A nanobody against a Nocardioidaceae single-stranded DNA-binding protein

The nanobody covers a patch of beta strands and adjoining loops on a single-stranded DNA-binding protein from Nocardioidaceae, where small nonpolar side chains lie among glutamates and arginines. All structures and binding outcomes here are model predictions, and experiments might show otherwise.

Target sequence: MPIIICFEGRLATEPELIKTPNTDTSVCEAVVMVNHRKKAGEEWVDADATRYEIKAWKRRAEALAARTIGDSIVVIGHVETTSWETDNGTKRYRDTVVVDAIGQTLTT

Starting nanobody: QVQLQESGGGLVQAGGSLRLSCAASGNKISTLEMGWYRQAPGKEREFVAGIIGLYTKYADSVKGRFTISRDNAKNTVYLQMNSLKPEDTAVYYCAAERAFSGEQYWGQGTQVTVSS

Modelled complex:
Amino acid sequence: MPIIICFEGRLATEPELIKTPNTDTSVCEAVVMVNHRKKAGEEWVDADATRYEIKAWKRRAEALAARTIGDSIVVIGHVETTSWETDNGTKRYRDTVVVDAIGQTLTT
Amino acid sequence: QVQLQESGGGLVQAGGSLRLSCAASGNKISTLEMGWYRQAPGKEREFVAGIIGLYTKYADSVKGRFTISRDNAKNTVYLQMNSLKPEDTAVYYCAAERAFSGEQYWGQGTQVTVSS
């Protein structure tokens, strides 16, 4: 069962459009930051942002590559995890959100 | 390969200011997470400030005194250091990290010395 995720955030890196070594497949990678607010007494203040590494393929990659830092976007995607072991046997994990749908936020 | 060159270090009296610069080559800084770290003698390297897109983060010890910024057209990151204290004395390193791979790049460092 895939882990489905949906969020609205701002691009924090310039999207990089890349062609895979197998040719003819576009992929685009970027970092999206999602702001949070929390209540502190009677005031709302910023909390630490959530950082997502997103990856888009084919037509979605081209759409993402046309965006720039600061653009507000909505992402629907699924989480893919890669893992490896370090030389000392410690297992490491990296999560990436693979874009299933992406749009520009209309209220920006 | 990303290459980073710091400048702007030196000797300054307590309460003074310095602006550090980090010129990057081999990659646009707009695709990277950029930051400043420092290492005082006999201590471990510690995080000072970071910037990704429009987002900045600071170590508690420098909040309100230091400001990280960048100029993508010049491919350069800055650290404005105000109200300097003797405990800010350290070698300051510029760092870059490529997302997805986590590959890190470091400059050679610039010495900042704050005297009483």

Numbering is sequential along each chain and follows no antibody scheme. All mutations are in the binder.

The first mutant combines Leu54Ile in CDR2 with Arg98Ile in CDR3. Leu54 grazes target Ile69 and Gly70, and Arg98 grazes target Glu16. Predicted binding weakens relative to the start, which remains the running best. The mutant cannot be placed reliably, and such faint original contacts do not explain the loss.

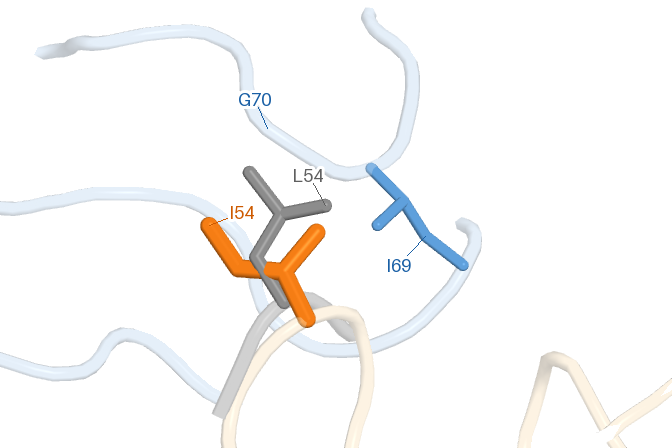
Leu54Ile beside target Ile69 and Gly70, with the old side chain gray, the new one orange and target residues blue. Here and below, any dashes link polar atoms that lie close in one sampled model; some don't hold up in repeat predictions, and the text doesn't count them.

Ser30Thr and Thr31Leu alter CDR1, where Ser30 hydrogen-bonds backbone to backbone with target Glu14 and Thr31 rests on target Glu16. The pair is predicted to make a far better binder and is carried forward. Thr30 keeps the backbone bond, adds a hydrogen bond to Glu14 and touches target Ile69, while Leu31 lies against Glu14. Salt bridges also form from binder Lys28 to Glu14 and from binder Arg98 to Glu16. The added nonpolar bulk may seat the loop better, though neither mutation can be credited alone.

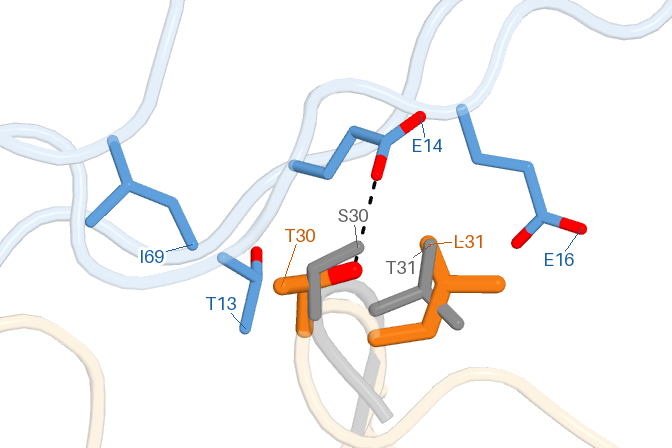
Ser30Thr and Thr31Leu with target Glu14, Glu16 and Ile69.

Leu31Asn comes with Phe100Tyr. Leu31 touches target Glu14; Phe100 nestles among target Glu29, Ala30, Glu53, Ile54 and Thr96, with backbone hydrogen bonds to target Glu53 and Arg94. This mutant should bind far less avidly than the running best. No dependable pose emerges, but added polarity may suit one or both sites poorly.

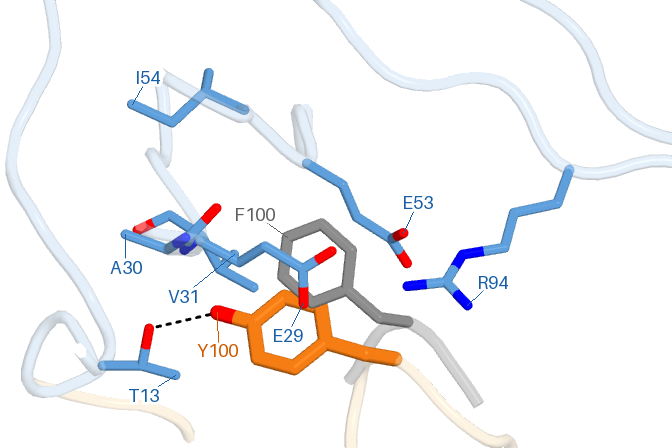
Phe100Tyr with target Glu29, Ala30, Glu53 and Ile54.

Thr30Ser and Phe100Leu change the threonine touching target Glu14 and Ile69 and the ring reaching target Ala30 and Ile54. The predicted outcome is a steep decline in binding. The binder's placement is uncertain; since both side chains shrink, lost packing is a plausible cause.

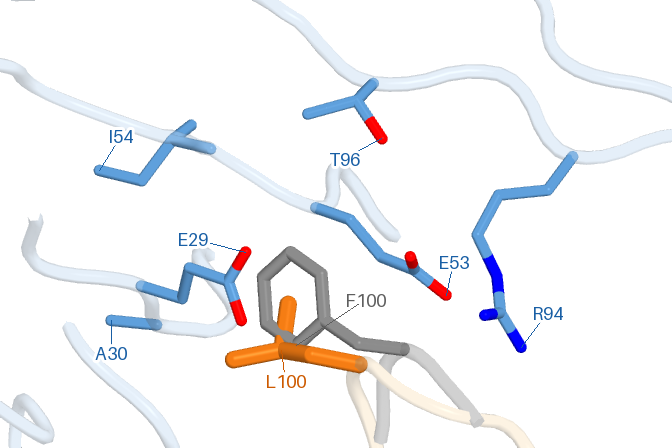
Phe100Leu with target Ala30, Ile54 and Thr96.

Arg98Lys and Phe100Leu replace the arginine paired with target Glu16 and that same ring. Computed binding is sharply down against the running best. With no trustworthy pose, contacts cannot apportion the loss, although Phe100Leu is shared with the previous mutant.

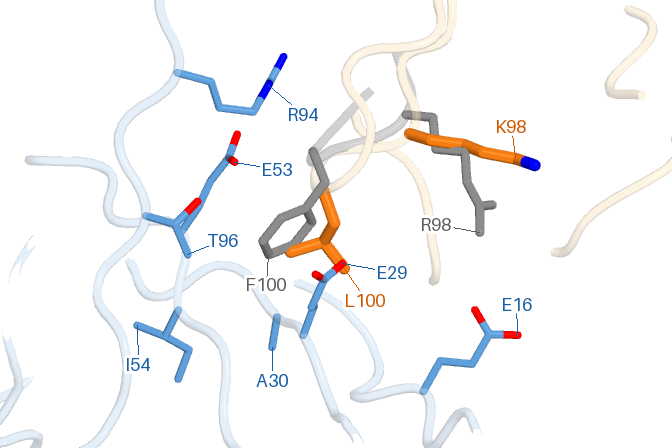
Arg98Lys and Phe100Leu with target Glu16, Glu29 and Glu53.

Ala99Pro and Ser101Thr flank binder Phe100. Ala99 brushes target Val31, Arg51 and Glu53, and Ser101 brushes target Arg94. Once both are made, the modelled interaction strengthens, and this becomes the running best. Pro99 settles against Val31, while Thr101 still only skims Arg94. Proline may add packing and stiffen CDR3, but its effect is not separated from the threonine's.

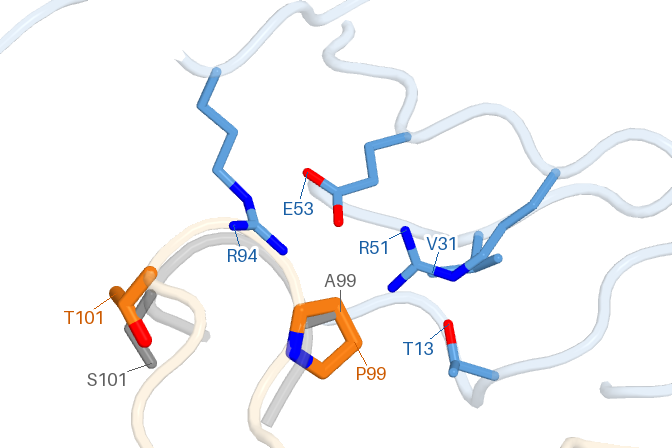
Ala99Pro and Ser101Thr with target Val31, Arg51, Glu53 and Arg94.

Lys28Arg is paired with Tyr55Trp. Lys28 bridges to target Glu14, and Tyr55 lies over target Met33, Asn35 and Ala49. Predicted binding is essentially unchanged, so neither is kept. Arg28 preserves the bridge. Trp55 reaches target Arg10 and Ala12 and hydrogen-bonds to Asn35, but leaves Ala49, while binder Ile52 loses Met33. Gains and losses may cancel.

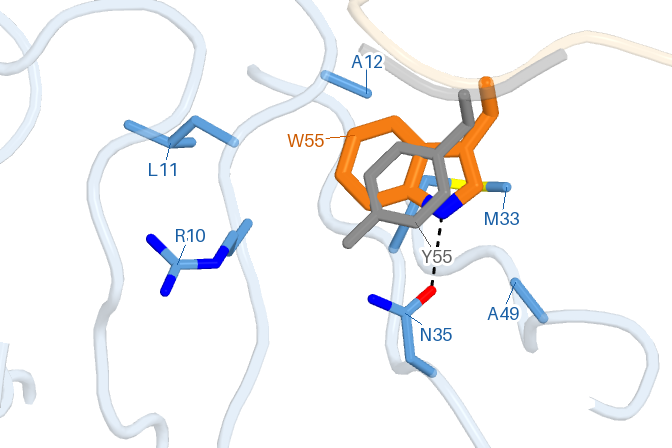
Tyr55Trp with target Arg10, Ala12, Met33 and Asn35.

Tyr55Trp and Arg98Lys replace the tyrosine over target Met33 and the arginine bridging to target Glu16. They are predicted to leave binding about level with the running best. Trp55 again spreads to target Arg10 and Ala12, while Lys98 loses the bridge and just grazes target Arg94. Either the bridge matters little or tryptophan compensates.

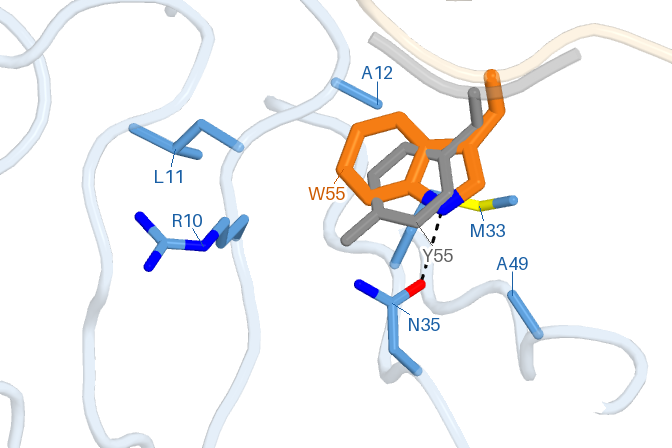
Tyr55Trp with target Met33, Asn35 and Ala49.

Lys28Arg and Arg98Lys swap the basic residues facing target Glu14 and Glu16. This mutant should bind much as the running best does. Arg28 holds its bridge, whereas Lys98 finds no lasting partner, suggesting that the Glu16 bridge contributes little.

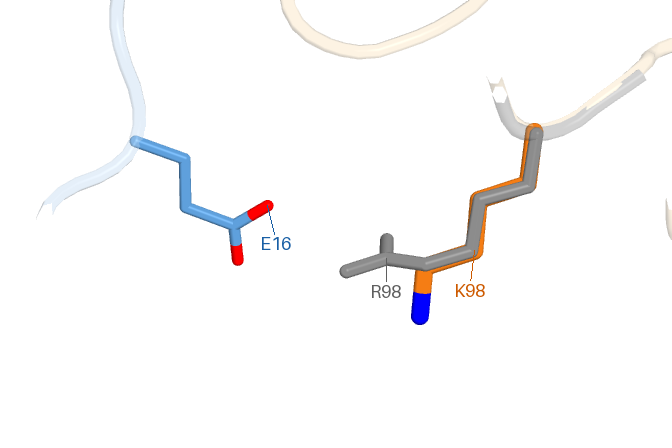
Arg98Lys with target Glu16.

Arg98Lys and Gln104Met alter the partner of target Glu16 and a glutamine with no stable target contact. The expected outcome is no real change in binding. Lys98 merely brushes target Arg94 and Met104 stays unengaged, so the bridge again looks dispensable. Neither mutation is kept.

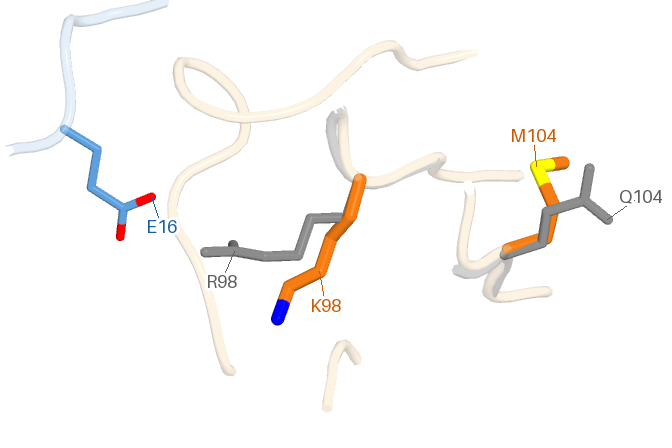
Arg98Lys and Gln104Met with target Glu16.

Thr30Ser and Phe100Leu recur, now alongside binder Pro99 and Thr101. Thr30 touches target Glu14 and Ile69, and Phe100 occupies its site on the strands. Predicted binding is down against the running best. Ser30 retains the hydrogen bonds but loses Ile69; Leu100 retains its backbone bonds but loses target Ala30, Ile54 and Thr96. Hydrogen bonds alone appear insufficient.

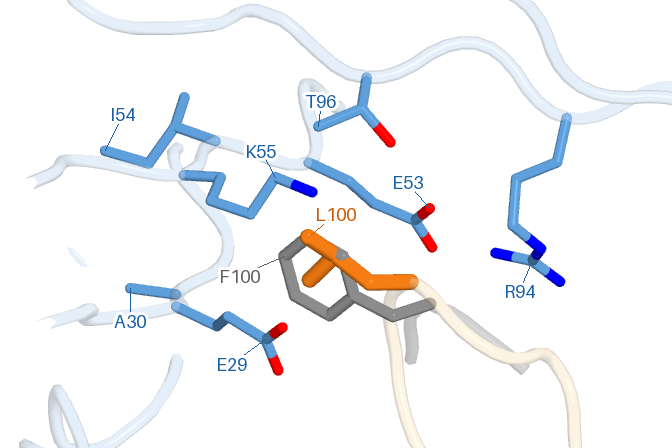
Phe100Leu with target Glu29, Ala30, Ile54 and Thr96.

Glu33Tyr accompanies Gly102Trp. Glu33 forms a salt bridge with target Arg51, and Gly102 lightly meets target Arg94. With these made, the modelled interaction is severely undermined. No reliable pose results; the lost charge, the bulk replacing glycine, or both could be responsible.

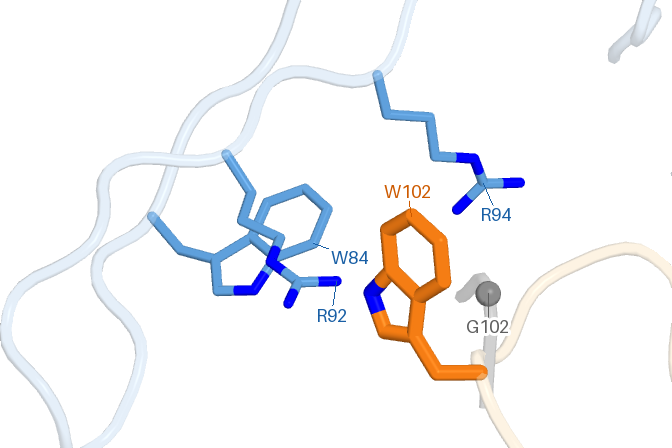
Gly102Trp with target Trp84, Arg92 and Arg94.

Leu31Tyr and Glu33Asp change the leucine now resting on target Glu14 and Glu16 and the partner of target Arg51. Predicted binding weakens relative to the running best. Tyr31 keeps both neighbors, but Asp33 scarcely reaches Arg51. Aspartate, a methylene shorter, probably cannot span the gap.

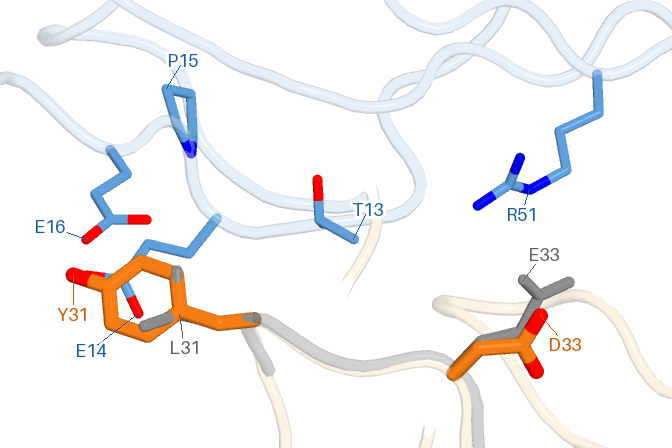
Leu31Tyr and Glu33Asp with target Glu14, Glu16 and Arg51.

Gly53Ala joins Arg98Lys. Gly53 shares a backbone hydrogen bond with target Ala12, and Arg98 pairs with target Glu16. The result is predicted to be a far poorer binder. Ala53 touches Ala12 without that bond, Lys98 only grazes Glu16, and binder Ile52 and Phe100 lose target Met33 and Thr96, respectively. Because Arg98Lys is tolerated elsewhere on this background, the likely cause is the new methyl disrupting the close backbone fit.

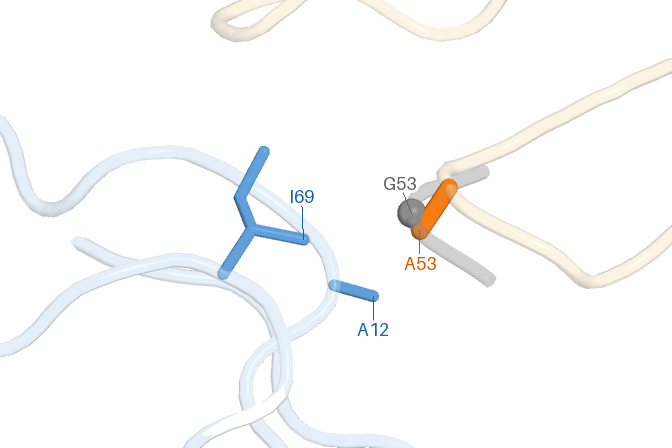
Gly53Ala with target Ala12 and Ile69.

Tyr55Arg and Phe100Trp replace the ring over target Met33, Asn35 and Ala49 and the ring reaching target Ile54 and Thr96. This mutant should bind far less avidly than the running best. Arg55 hydrogen-bonds to Asn35 and the backbone of target Ala47. Trp100 gains target Val31 but loses Ile54, Thr96 and the backbone bond to target Glu53. The indole may be too large, though Arg55 could also contribute.

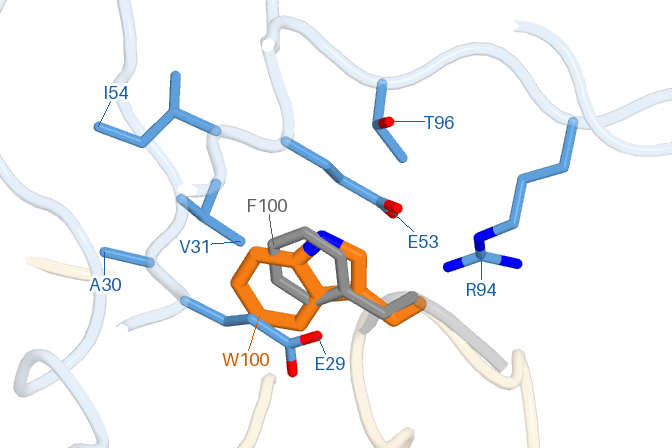
Phe100Trp with target Val31, Glu53, Ile54 and Thr96.

Phe100Tyr and Gly102Leu change the ring lodged on the strands and the glycine near target Arg94. The computed outcome is a large decline in binding. Leu102 meets target Trp84 and Arg94, but Tyr100 retains only target Glu29. The hydroxyl, the leucine or both may lever CDR3 out of place.

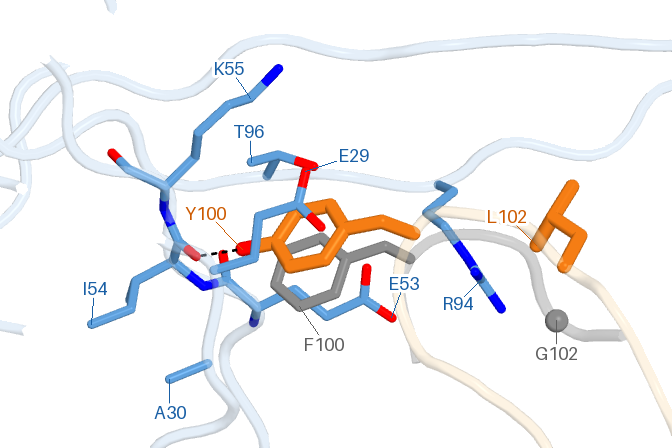
Phe100Tyr and Gly102Leu with target Glu29, Glu53 and Arg94.

Ile52Met comes with Phe100Leu. Ile52 covers target Ala12, Thr13, Val31 and Met33, while Phe100 reaches target Ala30 and Ile54. Predicted binding is down against the running best. Met52 keeps the same neighbors; Leu100 picks up target Lys55 but misses Ala30 and Ile54, the likelier source of the loss.

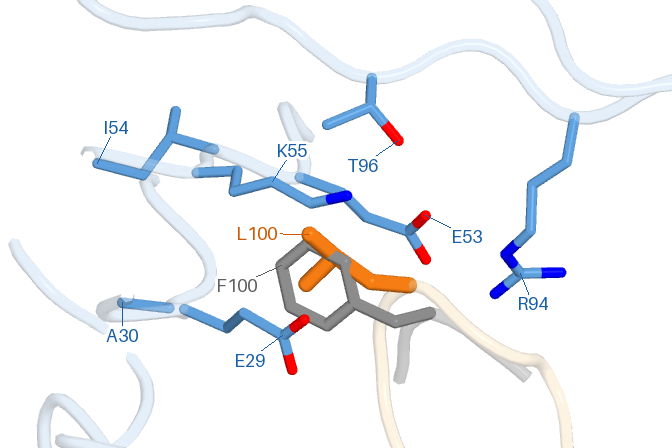
Phe100Leu with target Ala30, Ile54 and Lys55.

Thr30Ser and Phe100Val shorten the side chains touching target Ile69 and target Ala30 and Ile54, respectively. Once they are made, the predicted interaction is undermined. All those contacts disappear despite intact hydrogen bonds, and binder Glu97 approaches the like-charged target Glu53. Lost packing and repulsion may both contribute.

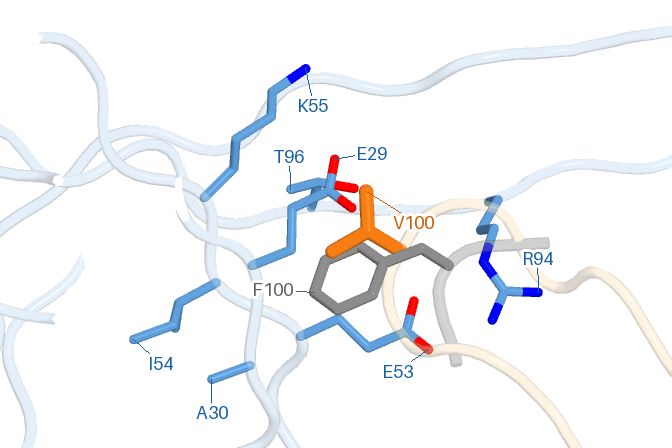
Phe100Val with target Ala30, Glu53 and Ile54.

The best design overall carries Ser30Thr, Thr31Leu, Ala99Pro and Ser101Thr. It is predicted to bind far better than the start, with moderate confidence in the modelled interface.

Final nanobody: QVQLQESGGGLVQAGGSLRLSCAASGNKITLLEMGWYRQAPGKEREFVAGIIGLYTKYADSVKGRFTISRDNAKNTVYLQMNSLKPEDTAVYYCAAERPFTGEQYWGQGTQVTVSS

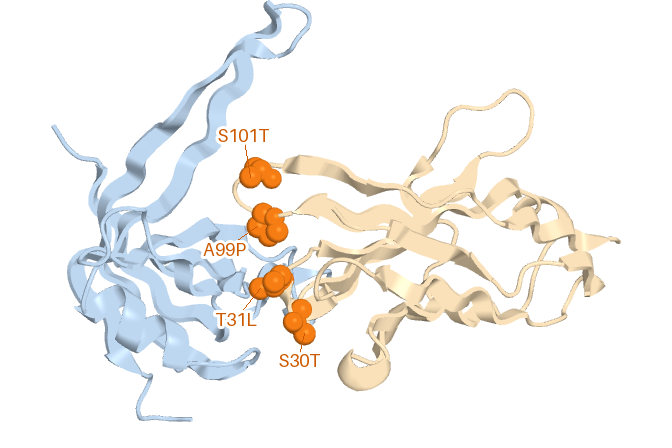
The final complex, with the target pale blue, the binder pale orange and side chains that differ from the start as orange spheres.

The predictions favor phenylalanine at binder position 100, reaching target Ala30 and Ile54. Every mutant with leucine, valine, tyrosine or tryptophan there fares worse, although each carries a second mutation. They also favor the binder pairs Thr30 with Leu31, against target Glu14, Glu16 and Ile69, and Pro99 with Thr101, placing proline on target Val31. Binder Ile52 supplies a nonpolar surface, Gly53 allows a backbone bond to target Ala12, and Glu33 has the charge and reach for target Arg51.

There appears to be room in the binder for arginine at 28, tryptophan at 55, lysine at 98 and methionine at 104, without predicted gain. With the caution that all mutations come in pairs, the predictions argue against replacing Phe100, shortening or neutralizing Glu33, and adding bulk at Gly53 or Gly102.